# Mutating a minibinder against an Escherichia glycoside hydrolase

The target is a glycoside hydrolase family protein from Escherichia.

Target sequence: MNKNLRITKVVKNINLVSGTFRYGRFHIYKDHLGNPTIGYGHLVLPGESFPCGLTEEEADKLLAKDIAIAQKGVKSLKIDLPDGWNEFLIIMVFQLGLAGVKKFKNMLQALKDKNYPVAVAECKNSLWYRSDT

Starting binder: DEEYEEVEEAVKRVVEKYRQELKRRGFKFDEKGRLESDEDPEPRDEFFKSPEGRRIWLEMLAAATLALVLN

Computed backbone of the complex, before any changes:
Amino acid sequence: MNKNLRITKVVKNINLVSGTFRYGRFHIYKDHLGNPTIGYGHLVLPGESFPCGLTEEEADKLLAKDIAIAQKGVKSLKIDLPDGWNEFLIIMVFQLGLAGVKKFKNMLQALKDKNYPVAVAECKNSLWYRSDT
Amino acid sequence: DEEYEEVEEAVKRVVEKYRQELKRRGFKFDEKGRLESDEDPEPRDEFFKSPEGRRIWLEMLAAATLALVLN
């Protein structure tokens, strides 16, 4: 319960600067890869439609569903994680998808080895320098 | 509780750094810090797809999320 609340607040803060909001509602925008997105970073799935956008309450409910899905994705990795790293991976799965997070092989191996300083270093190398490509 | 608030504040500081960068580039935000948009989203969407916009977004994402695991 408290872990999902913290994750929710972090994701909401991150997405305040990248979303679109006007006239009391979130509206569809394109993320940095060109994918249709709405609310607090919800990827618009095939068959979904948001013709009137989303209220904050609707966006909150959608975010909770997306975080629950990401949490299941992290659990499927079967890595014994401290709470902070568990939350980190949940957010990364929400943002990048499970397949995207699986590409961070060196980071994930370091986490499996409980080598957290190396995991931080590999994360920094992957996330920050990949922005160029 | 105290650890929870410290992480949230660290995330807010990181996000505010990048909000200021976007403000310098002409983006506007409401009183709750949300990015305001015109009815035409194309200029915003084109910026965030550009290498510069992608870098800003990914750097912010990495820095804010790493706050959860840094001592």
């Amino acid at each position: 319960m408290n872990k999902n609340l913290r994750i929710t607040k972090v994701v909401k803060n991150i997405n305040l600067v990248s979303g679109t909001f006007r006239y009391g509602r979130f509206h569809i925008y394109k993320d940095h890869l060109g994918n249709p997105t709405i609310g607090y970073g919800h990827l618009v799935l095939p068959g979904e439609s948001f013709p009137c956008g989303l209220t904050e309450e609707e966006a909150d409910k959608l975010l909770a569903k997306d975080i629950a899905i990401a949490q299941k994705g992290v659990k499927s990795l079967k890595i014994d994680l401290p709470d902070g790293w568990n939350e980190f991976l949940i957010i990364m799965v929400f943002q990048l998808g499970l397949a995207g997070v699986k590409k961070f092989k060196n980071m994930l191996q370091a986490l499996k080895d409980k080598n957290y300083p190396v995991a931080v270093a590999e994360c920094k190398n992957s996330l920050w320098y990949r922005s160029d490509t | 509780d105290e650890e929870y608030e410290e992480v949230e504040e660290a995330v807010k500081r990181v996000v505010e750094k990048y909000r200021q960068e976007l403000k310098r580039r002409g983006f506007k935000f409401d009183e709750k810090g949300r990015l305001e948009s015109d009815e035409d989203p194309e200029p915003r969407d084109e910026f965030f797809k550009s290498p510069e916009g992608r870098r800003i977004w990914l750097e912010m994402l990495a820095a804010a999320t790493l706050a959860l695991v840094l001592n």

All structures and binding effects described here are computed, not measured.

## E8N+R34I+M60I+A62V

In the starting binder, the first template, Glu8 touches target Lys9, Arg34 pairs with target Glu56, Met60 meets target Ile14 and Val17, and Ala62 meets target Trp128. What happens when all four change?

Prediction: The design underperforms in silico. Binder Ile34 still touches target Leu16 and Phe21 but cannot form the salt bridge, and Ile60 loses target Val17. These losses may outweigh Asn8's new hydrogen bond to target Asn13.

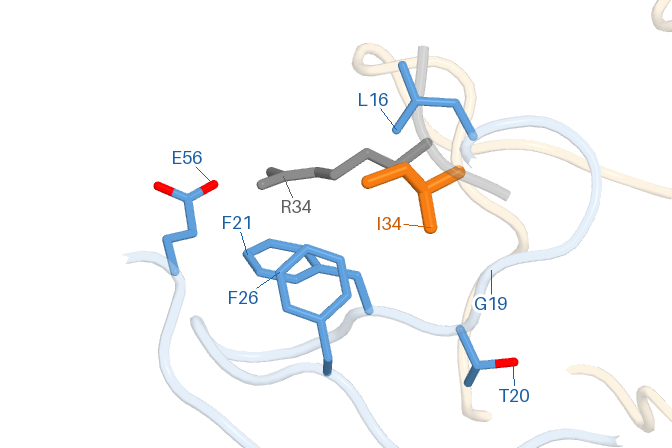
R34I near target Leu16, Phe21 and Glu56, with the old side chain gray, the new one orange and target residues blue. These views use one predicted model apiece and draw its polar contacts as dashes; the description keeps to bonds found in a majority of the models.

## F29M

Binder Phe29 reaches from a loop to target Val17. How does methionine compare?

Prediction: Predicted affinity falls. Met29 makes no lasting target contact, and binder Leu22 also loses target Val17. The aromatic ring may organize the surrounding packing.

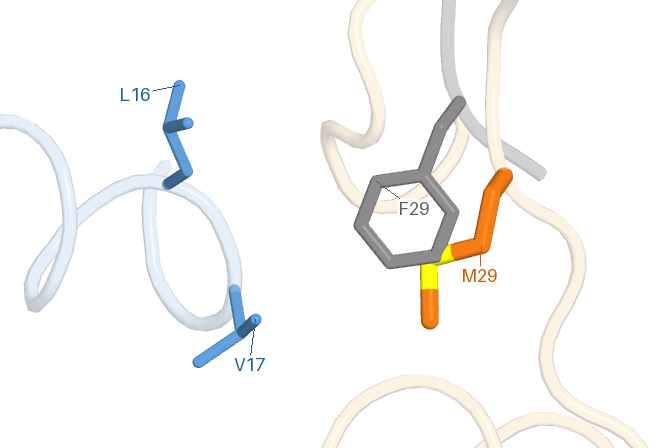
F29M beside target Leu16 and Val17.

## E3Q+F29Q+D30K+L35M

Binder Glu3 and Asp30 graze target Arg6 and Phe21, respectively. Binder Phe29 and Leu35 meet target Val17, and Leu35 forms backbone hydrogen bonds with target Leu16 and Phe21. What does replacing all four do?

Prediction: The calculation strongly disfavors it and finds no reliable binding arrangement. Losing the Phe29 ring may contribute, though its effect is not isolated here.

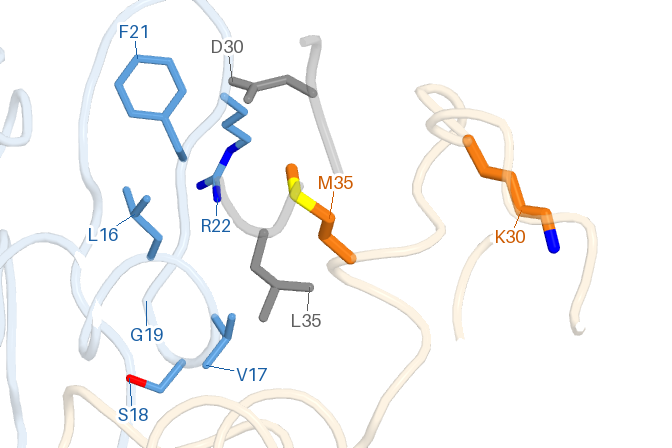
L35M and D30K, overlaid on the template's pose, near target Leu16, Val17 and Phe21.

## K12R+S37P+L58R+A62L

Binder Lys12 grazes target Asn13, and Ser37 hydrogen-bonds to target Arg22. In the binder's third helix, Leu58 meets target His32 and Ala62 meets target Trp128. How do these four mutations fare?

Prediction: Predicted affinity rises, and this becomes the template. Arg58 forms a salt bridge with target Asp132 and a hydrogen bond to the backbone of target Ser131. Leu62 nestles against target Phe88, Cys123, Lys124 and Leu127. Charge pairing and fuller hydrophobic packing plausibly help, but no single mutation can be credited.

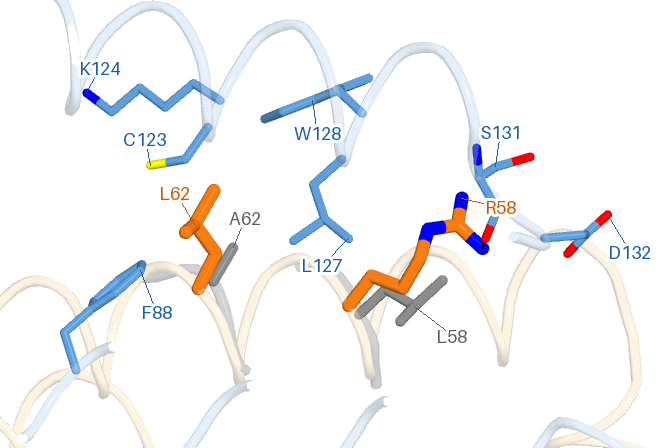
L58R and A62L with target Phe88, Leu127, Ser131 and Asp132.

## M60F

Binder Met60, in the third helix, lies against target Ile14 and Val17. What does an aromatic ring do here?

Prediction: It is disfavored by the calculation. Phe60 keeps both partners, but binder Leu61 loses target Met92. The rigid ring may disturb how the helix sits.

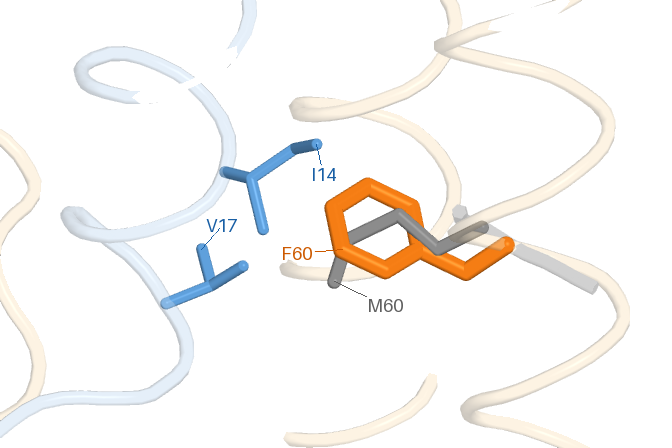
M60F beside target Ile14 and Val17.

## L22V

Binder Leu22, in the first helix, touches target Val17. What follows from shortening it to valine?

Prediction: Predicted affinity falls sharply. Val22 has no stable target contact, the binder shifts, and its Leu35 loses the backbone hydrogen bond to target Leu16. Leucine's reach may help hold the helix and loop in place.

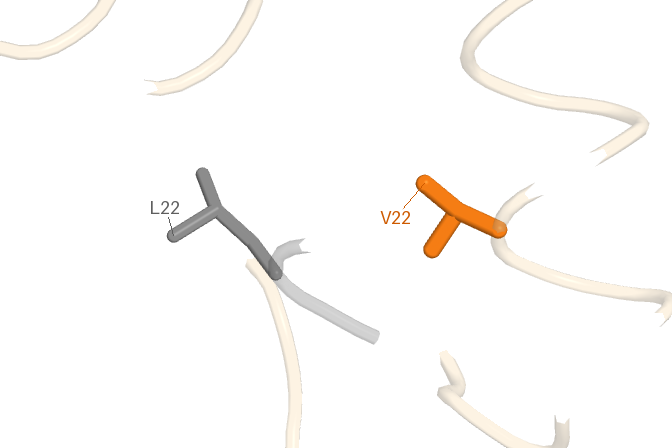
L22V, with the template overlaid on the variant's pose.

## W57D+T65W+L68Y

Along the binder's third helix, Trp57 meets target His32 and Gln95, Thr65 meets target Phe88 and Ile91, and Leu68 meets target Arg6, Val10 and Glu87. What if all three change?

Prediction: The design underperforms badly in silico, with no dependable placement on the target. Removing one large ring while adding two at already packed positions may spoil the fit.

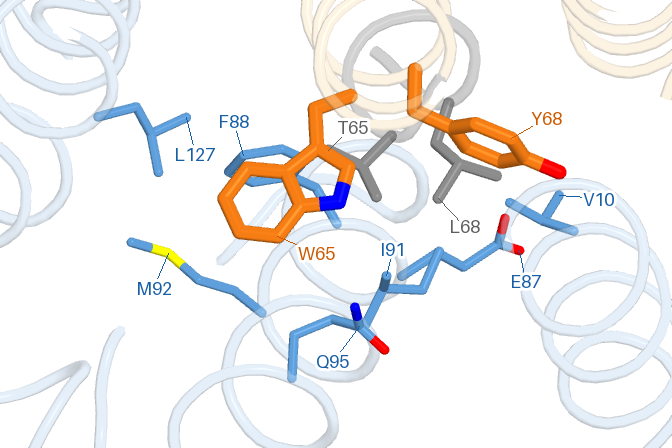
L68Y and T65W near target Val10, Glu87, Phe88 and Ile91.

## F29L

Binder Phe29 still rests on target Val17. How does leucine fare in this loop position?

Prediction: The calculation strongly disfavors it and cannot place the binder with confidence. Together with F29M, this suggests that the ring's shape matters beyond its hydrophobicity.

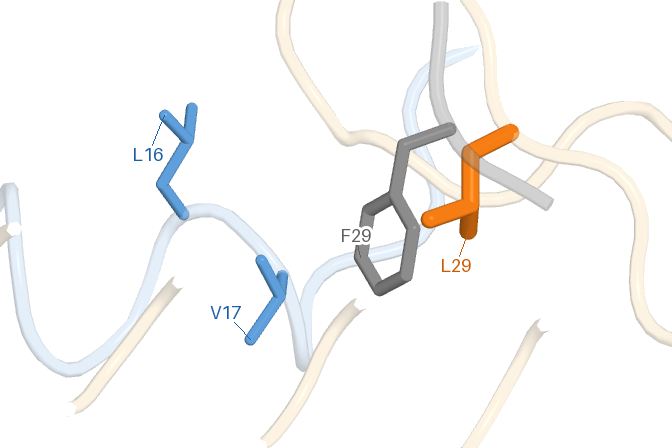
F29L near target Leu16 and Val17.

## L62E

Binder Leu62 sits among target Phe88, Cys123, Lys124 and Leu127. What does glutamate do there?

Prediction: Modelled affinity falls steeply. Glu62 gives up those partners and touches only target Trp128. Burying a charge in this largely nonpolar patch is probably costly, despite the nearby lysine.

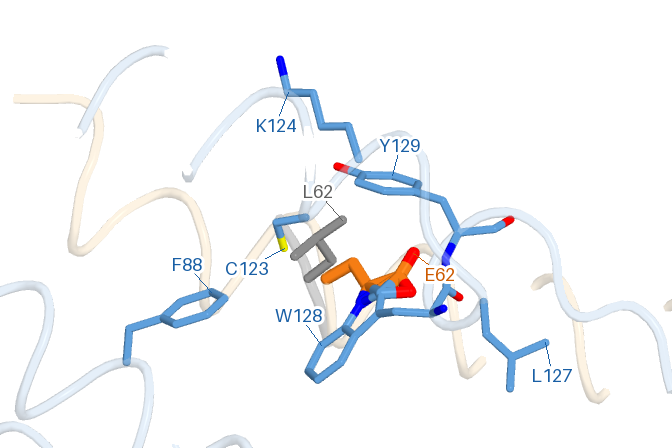
L62E with target Phe88, Lys124, Leu127 and Trp128.

## Y4T

Binder Tyr4, early in the first helix, contacts target Leu5 and Arg6. How does the smaller threonine compare?

Prediction: It outperforms the template in silico and is carried forward. Thr4 keeps both partners and adds target Lys9. A compact side chain may let the helices settle together more easily.

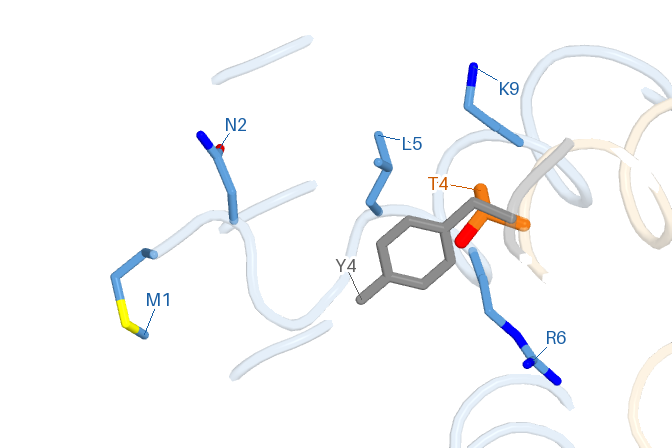
Y4T beside target Leu5, Arg6 and Lys9.

## R19H+L22E+R54T

Binder Arg19 and Leu22 both touch target Val17, while binder Arg54 lies against target His32. What comes of mutating these three?

Prediction: The set is heavily disfavored by the calculation, which yields no trustworthy complex. A charge beside the nonpolar target Val17 may be one cause, but the effects cannot be separated.

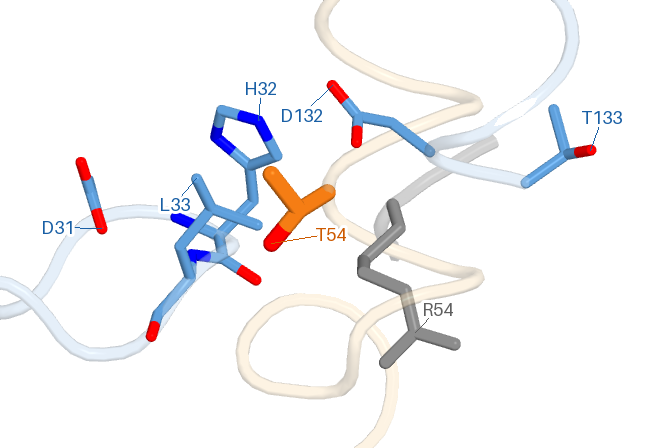
R54T, overlaid on the template's pose, near target His32 and Asp132.

## L35S

Binder Leu35, in a loop, touches target Val17 and shares a backbone hydrogen bond with target Leu16. What does a small polar residue change?

Prediction: Computed affinity falls. Ser35 keeps that bond and adds others to the backbone of target Gly19 and Phe21, but loses target Val17. The extra hydrogen bonds apparently do not repay the lost hydrophobic packing.

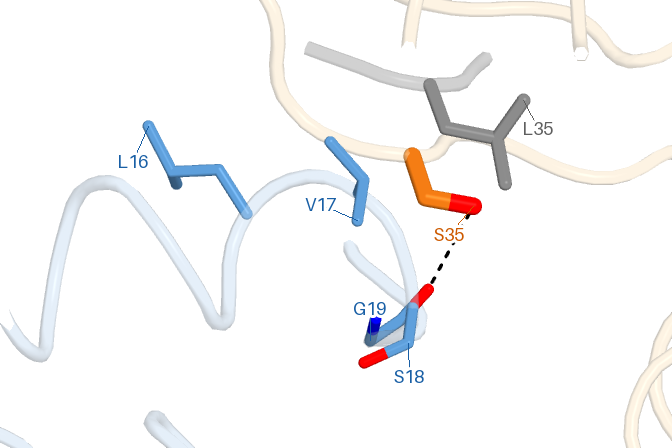
L35S with target Leu16, Val17, Ser18 and Gly19.

## E3R+K28L+E39D

Binder Glu3 grazes target Arg6, binder Lys28 has no lasting target contact, and binder Glu39 brushes target Tyr23. How do these peripheral mutations fare?

Prediction: The design is favored by the calculation and becomes the template. Binder Arg3 and Val7 rest against target Arg6, and binder Thr4 hydrogen-bonds to it, while Leu28 and Asp39 make no stable target contact. The contacts do not clearly explain the gain, especially with two arginines side by side.

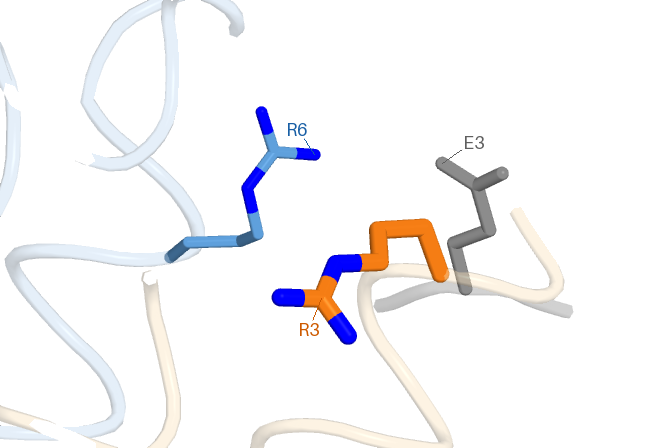
E3R beside target Arg6.

## L62M

Binder Leu62 now contacts target Phe88, Cys123, Lys124, Trp128 and Tyr129. What happens with methionine?

Prediction: Predicted affinity is essentially unchanged, so the template keeps leucine. Met62 lies against target Phe88, Cys123 and Leu127, suggesting that the patch accepts either medium-sized hydrophobic side chain.

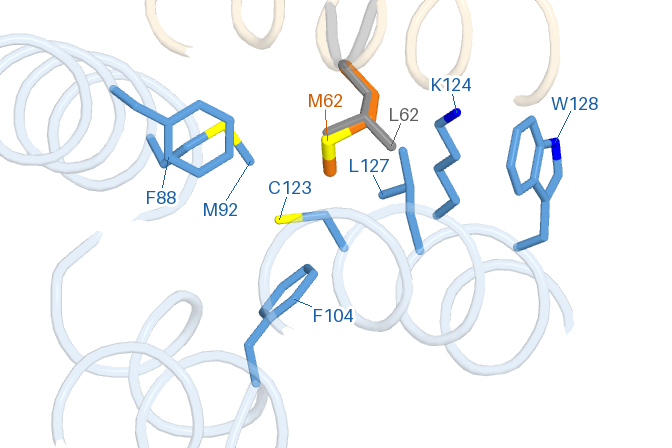
L62M among target Phe88, Cys123 and Leu127.

## V15Q+F48Y+L62W+T65F

Binder Val15 meets target Asn13, and Phe48 grazes target Val17 and His32. Binder Leu62 occupies the patch around target Phe88, and Thr65 touches target Phe88, Ile91 and Met92. What does enlarging all four do?

Prediction: The design underperforms by a wide margin in silico. Gln15 and Tyr48 gain hydrogen bonds to the target backbone, but Trp62 retains only target Lys124, and Phe65 trades target Ile91 and Met92 for Trp85, Val120 and Cys123. The two rings may be too bulky together.

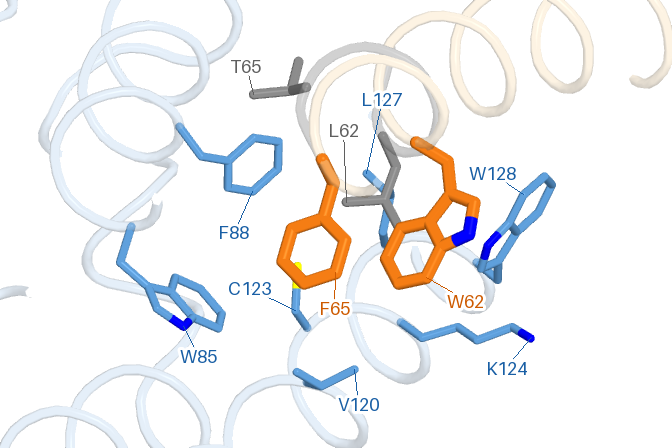
T65F and L62W near target Trp85, Phe88, Val120 and Lys124.

## L35I

Binder Leu35 still touches target Val17 and hydrogen-bonds to the backbone of target Leu16. How does its isomer compare?

Prediction: Isoleucine is disfavored by the calculation. Both contacts persist, so local packing offers no clear explanation, although binder Arg58 loses its hold on target Ser131.

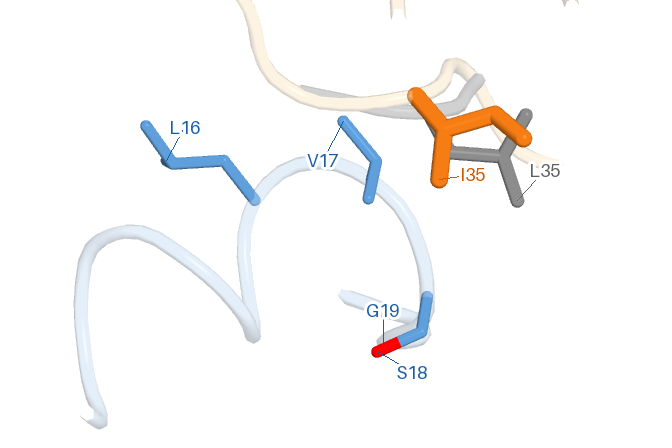
L35I beside target Leu16 and Val17.

## E8M+R12H+V15I+A64R

Binder Glu8 forms a salt bridge with target Lys9, Arg12 grazes target Asn13, Val15 rests on that same asparagine, and Ala64 faces target Ile14. What results from these four mutations?

Prediction: Predicted affinity falls greatly, and the binder's placement is uncertain. Methionine cannot form the salt bridge, and Arg64 may crowd a nonpolar contact; either could contribute.

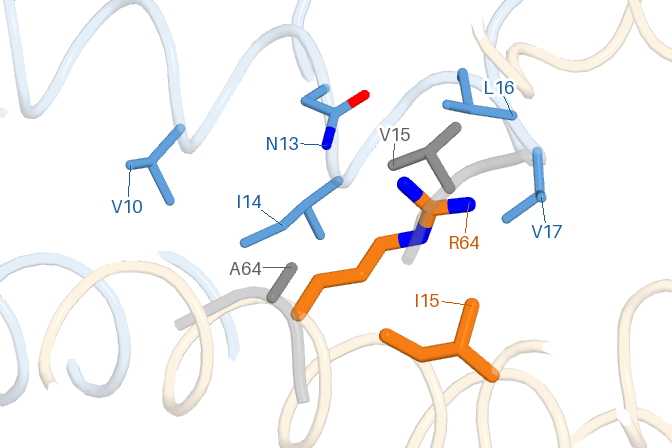
A64R and V15I near target Val10, Asn13 and Ile14.

## G33Y

Binder Gly33, in a loop, only brushes target Leu16. What does adding a tyrosine side chain do?

Prediction: The mutation is strongly disfavored by the calculation, with no convincing binding mode. Glycine may allow a backbone turn that tyrosine cannot easily adopt.

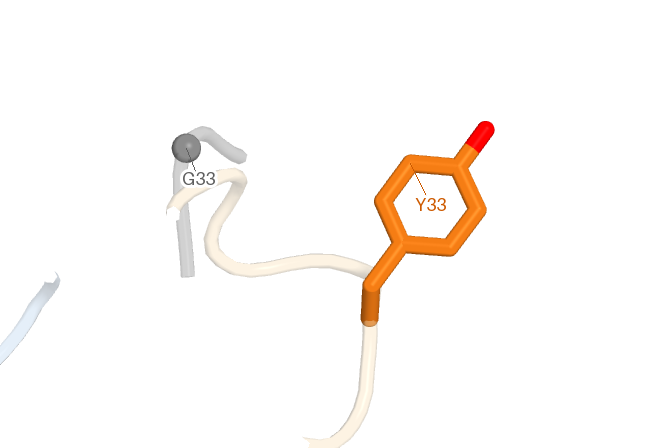
G33Y, overlaid on the template's pose.

## R34H+L62D+L68N

Binder Arg34 pairs with target Glu56, Leu62 sits against target Phe88 and its neighbors, and Leu68 meets target Arg6, Val10 and Glu87. How does this combination fare?

Prediction: It underperforms severely in silico, and no reliable complex emerges. Asp62 echoes the charge introduced by L62E, though the other mutations may also matter.

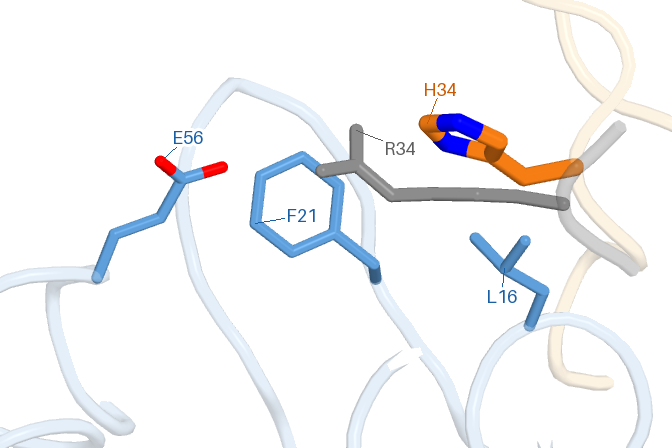
R34H, overlaid on the template's pose, near target Leu16, Phe21 and Glu56.

## What does this target want from a binder?

The best design carries E3R+Y4T+K12R+K28L+S37P+E39D+L58R+A62L. It far outperforms the starting binder in silico, and its interface is predicted with confidence.

Final binder: DERTEEVEEAVRRVVEKYRQELKRRGFLFDEKGRLEPDDDPEPRDEFFKSPEGRRIWREMLLAATLALVLN

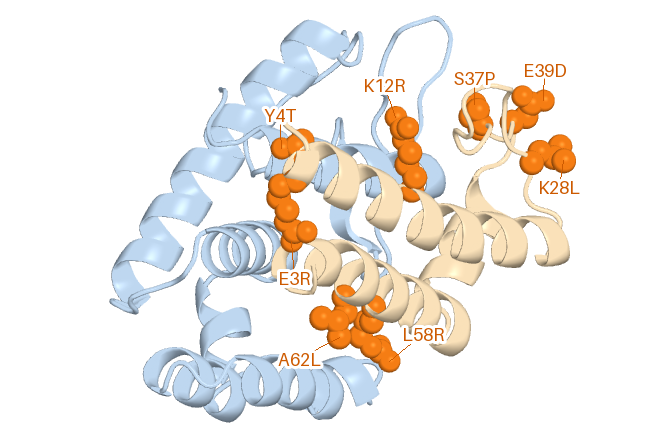
The final complex, with the target pale blue, the binder pale orange and side chains that differ from the start as orange spheres.

The predictions favor a third helix that lays binder Leu61, Leu62, Thr65, Leu66 and Val69 across the nonpolar surface around target Phe88 and Met92. Binder position 62 suits leucine or methionine, and position 60 prefers methionine to phenylalanine. Binder Arg58 adds hydrogen bonds to the target backbone, although its benefit is never isolated.

Around target Val17, the predictions favor keeping binder Phe29, Leu35 and Leu22, the last despite having no steady contact in the final model. In the same binder loop as Leu35, glycine is preferred to tyrosine at position 33, and Arg34 supplies a salt bridge to target Glu56. In the first helix, compact Thr4 is favored beside target Arg6, and binder Glu8 pairs with target Lys9.

The calculations argue against an acidic residue at binder position 62, losing the ring at 29, shortening 22, and trading packing at 35 for hydrogen bonds. Large side chains at binder positions 64 and 65 also look risky, though that evidence comes only from combined mutations.